The target is a resolvase N-terminal domain protein from Bacillota, possibly a single domain of it: MPRRFQPIEQRAECHKRSVRKEWIEDLVVGETMKMVMDGKAIEAIVSMLMDLQDRDNVNVPLYEQQLREADTAISNLLNAIQQGILTRSTKERLEELEKRRDELENRLACEKLAKPKVSAEFMTFWLHRFRKLDVRQKSHRKMLIDTFINAIFLYDDKMVITFNYKEGTKTITFAELQEAISNKNGSDLDCLAAPS

The starting binder is a 122-residue nanobody: QVQLQESGGGLVQAGGSLRLSCAASGTTVSTNAMGWYRQAPGKEREFVATIFDDGDTVYADSVKGRFTISRDNAKNTVYLQMNSLKPEDTAVYYCAVIRNIPGSILGFRYYWGQGTQVTVSS

The site is largely helical. It includes target residues in the stretches Ile45 to Leu52 and Glu121 to Lys132, together with the loops Leu113 to Val118 and Asn164 to Glu167. Residues are numbered sequentially along each chain, without an antibody numbering scheme.

All structures and binding effects described here are computed, and none is measured. Each trial mutates the binder and compares it with the baseline, the best design so far. The first baseline is the starting nanobody, which has no reliably modelled position on the target.

## Trial 1

The Val58Asp + Ser104Glu + Leu106Phe variant is predicted to bind the target less well. It adds acidic side chains to CDR2 and CDR3 and an aromatic ring to CDR3. Neither design docks convincingly, so contacts cannot explain the decline, and the mutations are dropped.

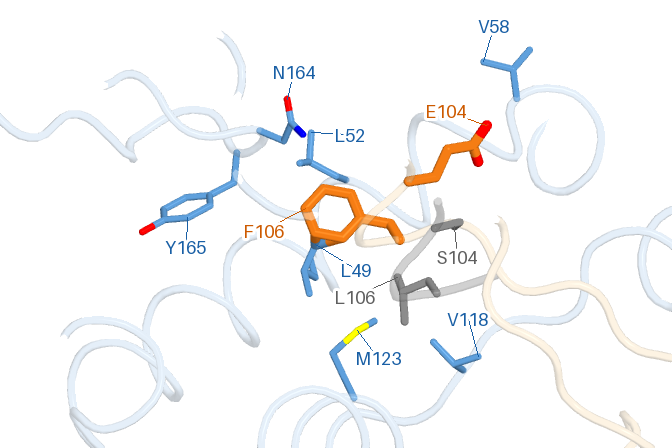
Leu106Phe and Ser104Glu with target residues including Leu49, Leu52 and Tyr165; old side chains are gray, new ones orange and target residues blue. These views use one predicted model apiece and draw its polar contacts as dashes; the text goes by what most predictions agree on, which may be fewer bonds.

## Trial 2

Introducing Ile105His + Phe108Ile + Arg109Trp is expected to lower binding. Within CDR3, position 105 becomes more polar, 108 loses its ring and 109 trades a charge for a bulky aromatic group. The pose remains uncertain, no single mutation can be blamed, and none is kept.

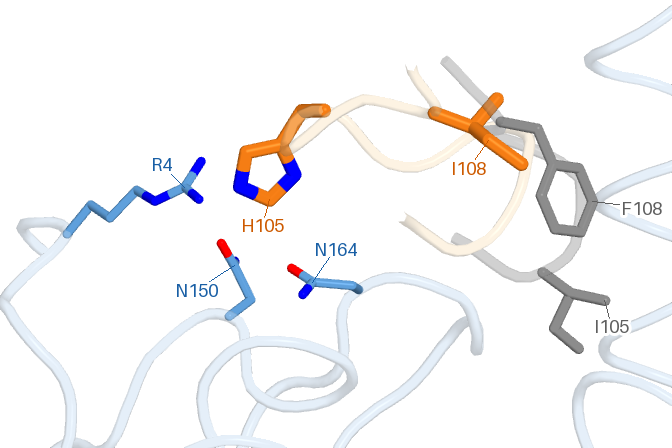
Ile105His and Phe108Ile with target Arg4, Asn150 and Asn164, the old binder overlaid on the new pose.

## Trial 3

With Asp56Glu, the predicted outcome for binding is essentially no change. This CDR2 side chain gains a methylene group and keeps its negative charge. The binder still lacks a dependable pose, and the baseline stands.

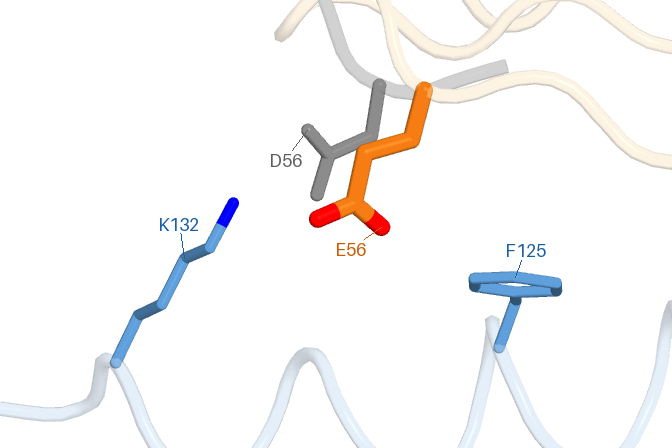
Asp56Glu with target Phe125 and Lys132.

## Trial 4

If Asp56Glu + Leu106Asp + Tyr110Asn is introduced, binding is predicted to be poorer. Asp56Glu alone is about neutral, so the cost may lie in making the CDR3 positions smaller and more polar. There are no trustworthy contacts to check this against, and the set is discarded.

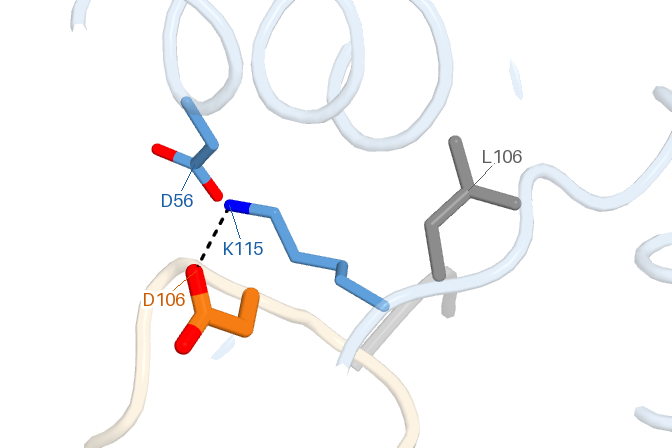
Leu106Asp with target Asp56 and Lys115, the old binder overlaid on the new pose.

## Trial 5

The Ala33Asp + Asn100Ser + Tyr110Pro variant shows reduced predicted binding. It places a charge in CDR1, and in CDR3 it shortens one side chain and swaps an aromatic residue for a backbone-constraining proline. Docking is again unresolved, leaving the cause unknown and the baseline unchanged.

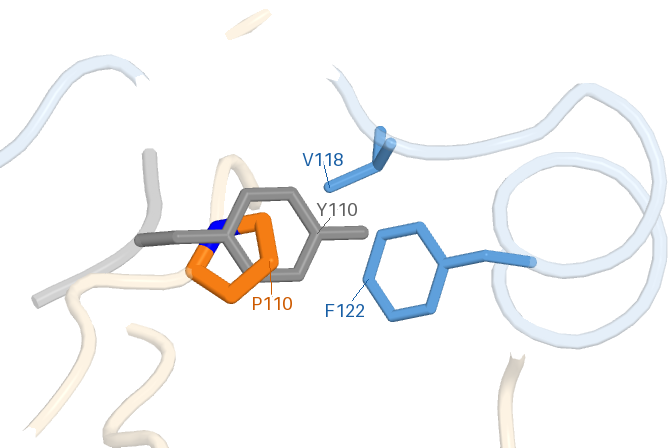
Tyr110Pro with target Val118 and Phe122, the old binder overlaid on the new pose.

## Trial 6

Thr50Asn is modelled as binding more loosely than the baseline. A β-branched CDR2 residue gives way to a more polar amide. With no settled pose for either design, the loss cannot be traced to a contact, and Thr50 stays.

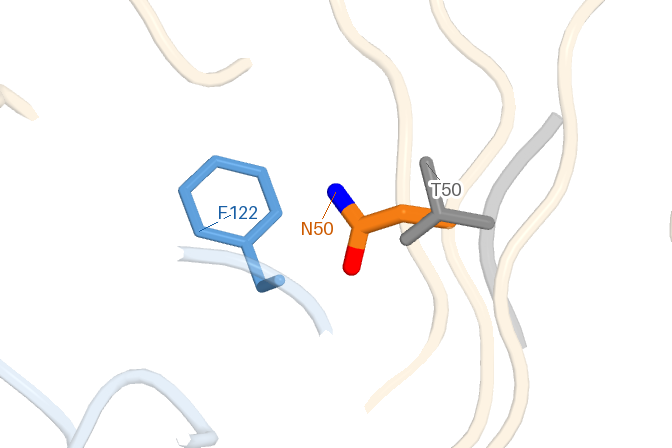
Thr50Asn with target Phe122.

## Trial 7

The Ile101Leu variant is predicted to bind about equally well. This CDR3 exchange moves a branch point while preserving size and hydrophobicity. The binder's placement is still unclear, and the mutation is not adopted.

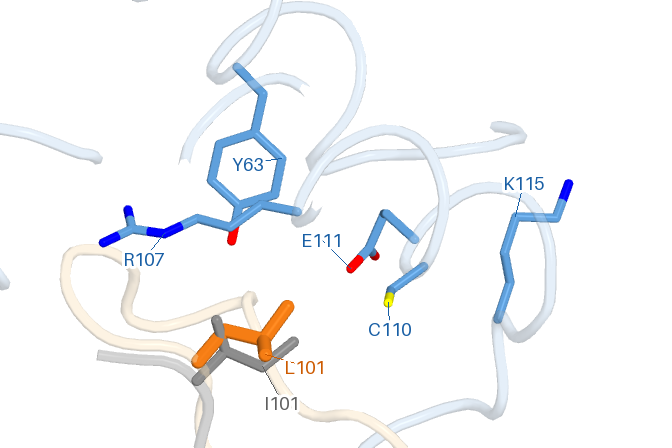
Ile101Leu with target residues including Tyr63, Arg107 and Cys110.

## Trial 8

Introducing Val58Phe is predicted to raise binding greatly. The binder now takes a well-defined pose, in which Phe58 of CDR2 rests against Glu121, Phe122 and Phe125 on a target helix. The larger ring plausibly reaches an aromatic surface that valine is too short to cover, anchoring the binder. This variant becomes the baseline.

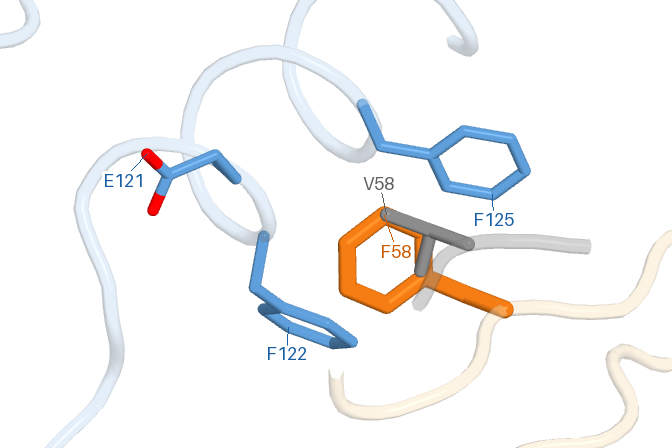
Val58Phe with target Glu121, Phe122 and Phe125.

## Trial 9

With Asp56Glu + Asn100Leu + Leu106Pro, the predicted outcome is an improvement. Glu56 keeps the aspartate's contact with target Phe125 and its salt bridges to Arg129 and Lys132. In CDR3, Asn100 lies against target Trp126, whereas Leu100 also reaches Phe130. Leu106 touches target Leu49, Leu52 and Gln53, but Pro106 has no persistent partner in this model.

The pose shifts, and binder Phe52 loses contact with target Phe122. Better nonpolar packing at position 100 could explain the gain, but no mutation is isolated here. All three are carried forward.

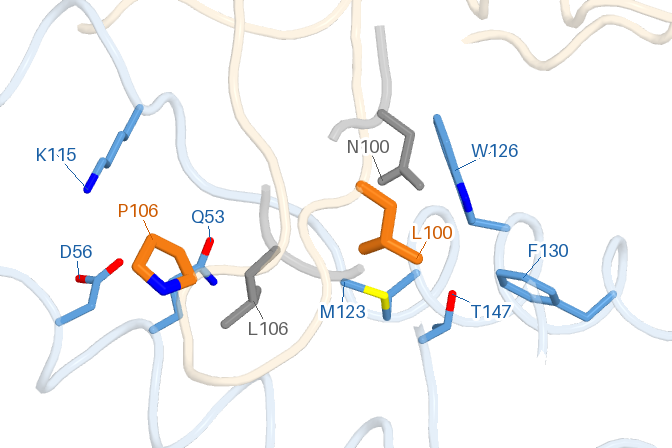
Leu106Pro and Asn100Leu with target residues including Gln53, Trp126 and Phe130.

## Trial 10

If Ile98Leu is made, binding is expected to be poorer. Ile98, at the base of CDR3, leans on target Trp126, while leucine makes no lasting contact. Binder Leu100 also loses target Phe130, although binder Phe52 regains target Phe122. Since the two side chains are isomers, shape appears to matter here beyond hydrophobicity. Ile98 is retained.

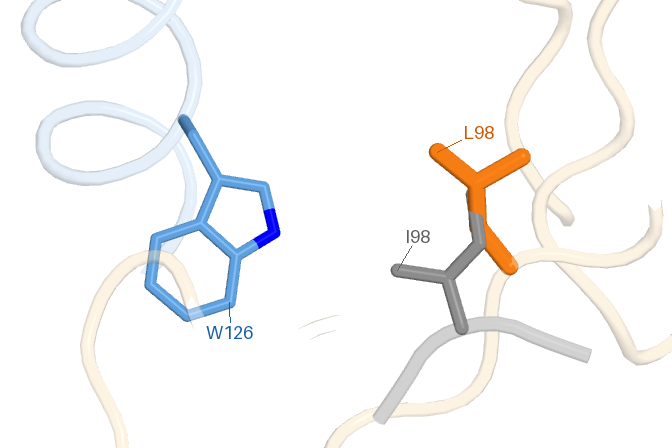
Ile98Leu with target Trp126.

## Trial 11

The Phe52Asp variant shows sharply reduced predicted binding. Phe52 of CDR2 sits against target Phe125, Trp126 and Arg129, and with aspartate the binder no longer docks reliably. A carboxylate might in principle pair with that arginine, but it probably cannot replace a ring packed among aromatic side chains. Phe52 stays.

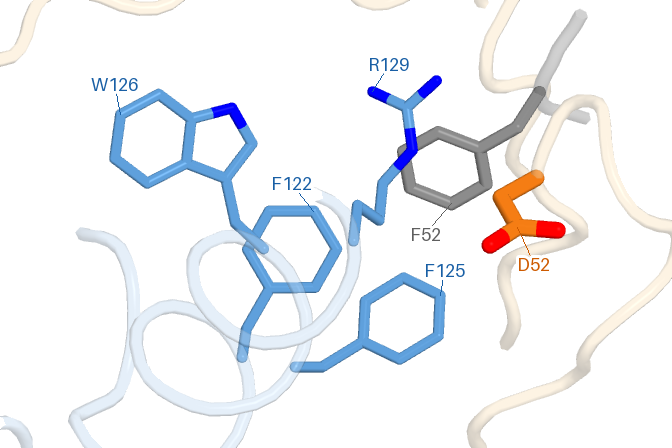
Phe52Asp with target Phe122, Phe125, Trp126 and Arg129.

## Trial 12

Ser104Arg is modelled as binding more tightly than the baseline. Ser104 of CDR3 has no stable partner, whereas the long, positive arginine forms a salt bridge with target Glu167. Binder Leu100 also gains contact with target Tyr165, suggesting that the charge pair helps draw CDR3 against this target loop. Arg104 joins the baseline.

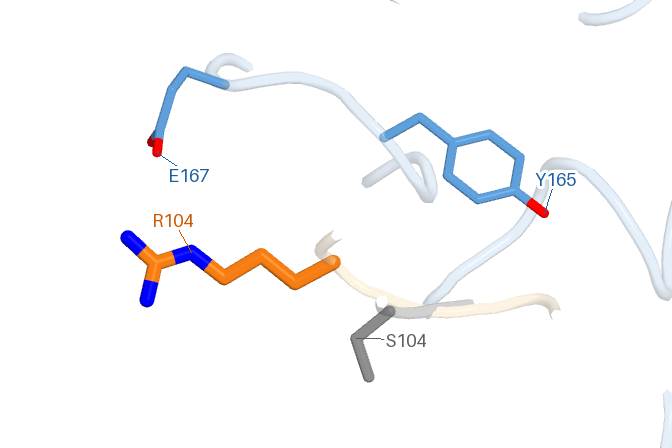
Ser104Arg with target Tyr165 and Glu167.

## Trial 13

The Pro106Asp variant is predicted to bind far less well. In the current baseline, Pro106 of CDR3 nestles among target Ile45, Met48, Leu49 and Tyr165, and aspartate keeps only Leu49. Target Tyr165 also loses its contact with binder Leu100 and its hydrogen bonds to the backbone of binder Ile101 and Gly103. A charge likely suits this nonpolar patch poorly, and losing proline's rigidity may unsettle the loop. Pro106 is kept.

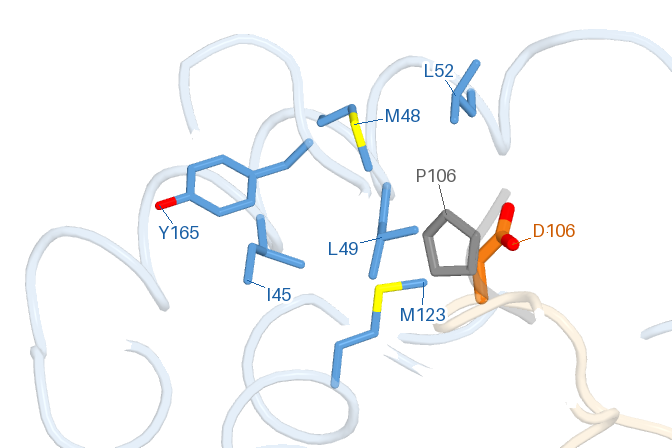
Pro106Asp with target residues including Ile45, Met48, Leu49 and Tyr165.

## Trial 14

Introducing Phe108Met is expected to lower binding substantially. Phe108 of CDR3 contacts target Val118, Phe122, Met123 and Trp126, and methionine preserves all but Val118. However, binder Leu100, Ile101 and Gly103 again lose their links to target Tyr165. New contacts, from binder Phe52 to target Phe122 and from the binder's Arg104 backbone to Tyr165, do not compensate. The rigid ring may support the shape of CDR3 in a way a flexible chain cannot, and Phe108 remains.

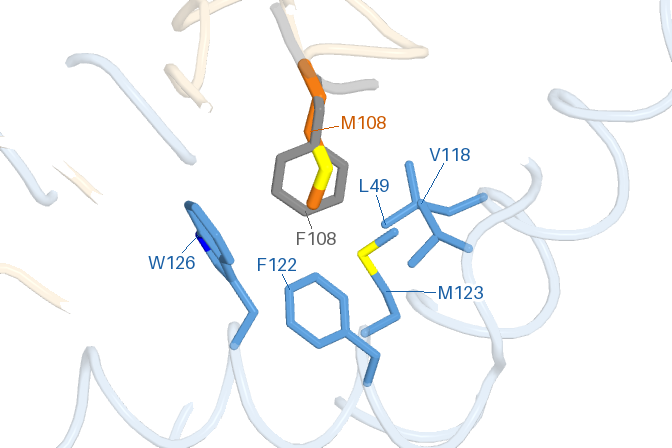
Phe108Met with target residues including Val118, Phe122, Met123 and Trp126.

## Trial 15

With Asp53Thr, the predicted outcome is little or no change. Asp53 of CDR2 forms a salt bridge with target Arg129, which threonine only grazes. The bridge may be dispensable because binder Asp54 and Glu56 also pair with that arginine in the baseline. The mutation is not carried forward.

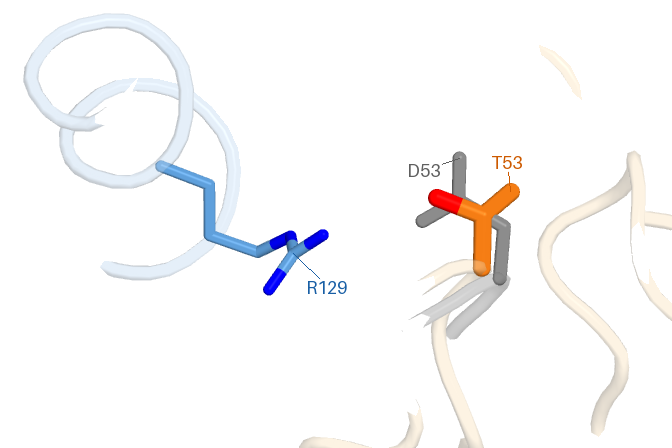
Asp53Thr with target Arg129.

## Trial 16

If Phe58Val is made, binding is predicted to be much poorer. Restoring the original valine removes the ring that covers target Glu121, Phe122 and Phe125, and the pose becomes uncertain again. The mutations acquired since Trial 8 evidently cannot hold the modelled complex without it. Phe58 is retained.

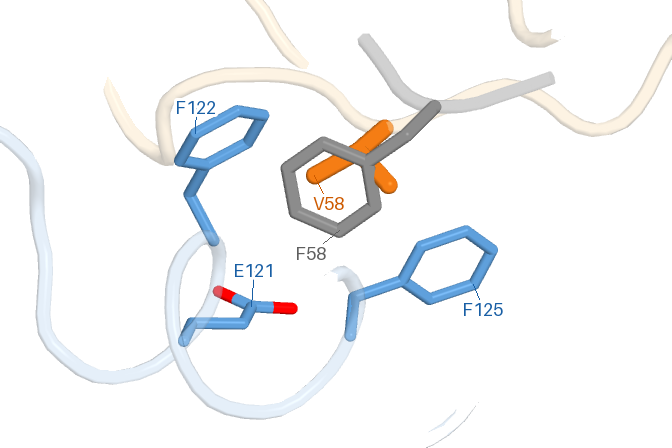
Phe58Val with target Glu121, Phe122 and Phe125.

## The resulting design

The best design is the variant from Trial 12: QVQLQESGGGLVQAGGSLRLSCAASGTTVSTNAMGWYRQAPGKEREFVATIFDDGETFYADSVKGRFTISRDNAKNTVYLQMNSLKPEDTAVYYCAVIRLIPGRIPGFRYYWGQGTQVTVSS

It carries Asp56Glu + Val58Phe + Asn100Leu + Ser104Arg + Leu106Pro. Its interface is modelled with confidence, and it is predicted to bind far better than the starting nanobody.

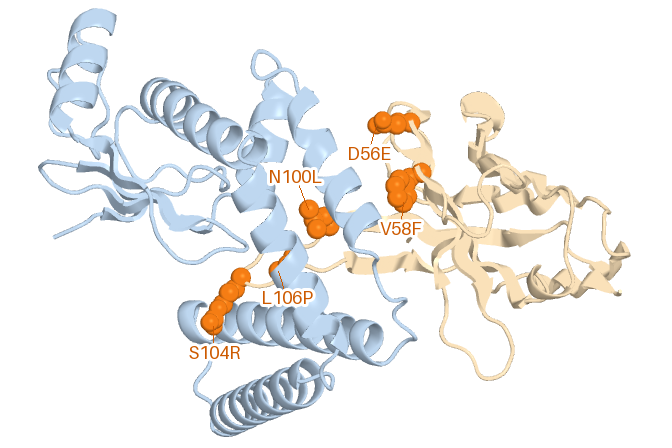
The whole final complex, with the target pale blue, the binder pale orange and side chains that differ from the start as orange spheres.

## What the target asks of a binder

Above all, the predictions favor aromatic packing on the target helix bearing Phe122, Phe125 and Trp126. Binder Phe58 and Phe52 cover it from CDR2, and Phe108 from CDR3. Around target Trp126, isoleucine is preferred to leucine at binder position 98. Binder Leu100 extends this nonpolar surface to target Phe130 and Tyr165, although its contribution is not tested alone.

The predictions also favor a CDR3 that lies against the target's Tyr165 loop. Binder Pro106 occupies the nonpolar patch formed with target Ile45, Met48 and Leu49, while the backbone of binder Ile101 and Gly103 supplies hydrogen bonds. Complementary charges flank the core, with binder Arg104 facing target Glu167, and binder Asp54 and Glu56 facing target Arg129 and Lys132. The charge at binder position 53 appears optional.

The changes to avoid, on these predictions, are an acidic side chain at binder position 52 or 106 and the replacement of the ring at 58 or 108 with a smaller or more flexible group. Hydrophobicity alone appears insufficient, since valine at 58, leucine at 98 and methionine at 108 are all nonpolar and all weaken modelled binding.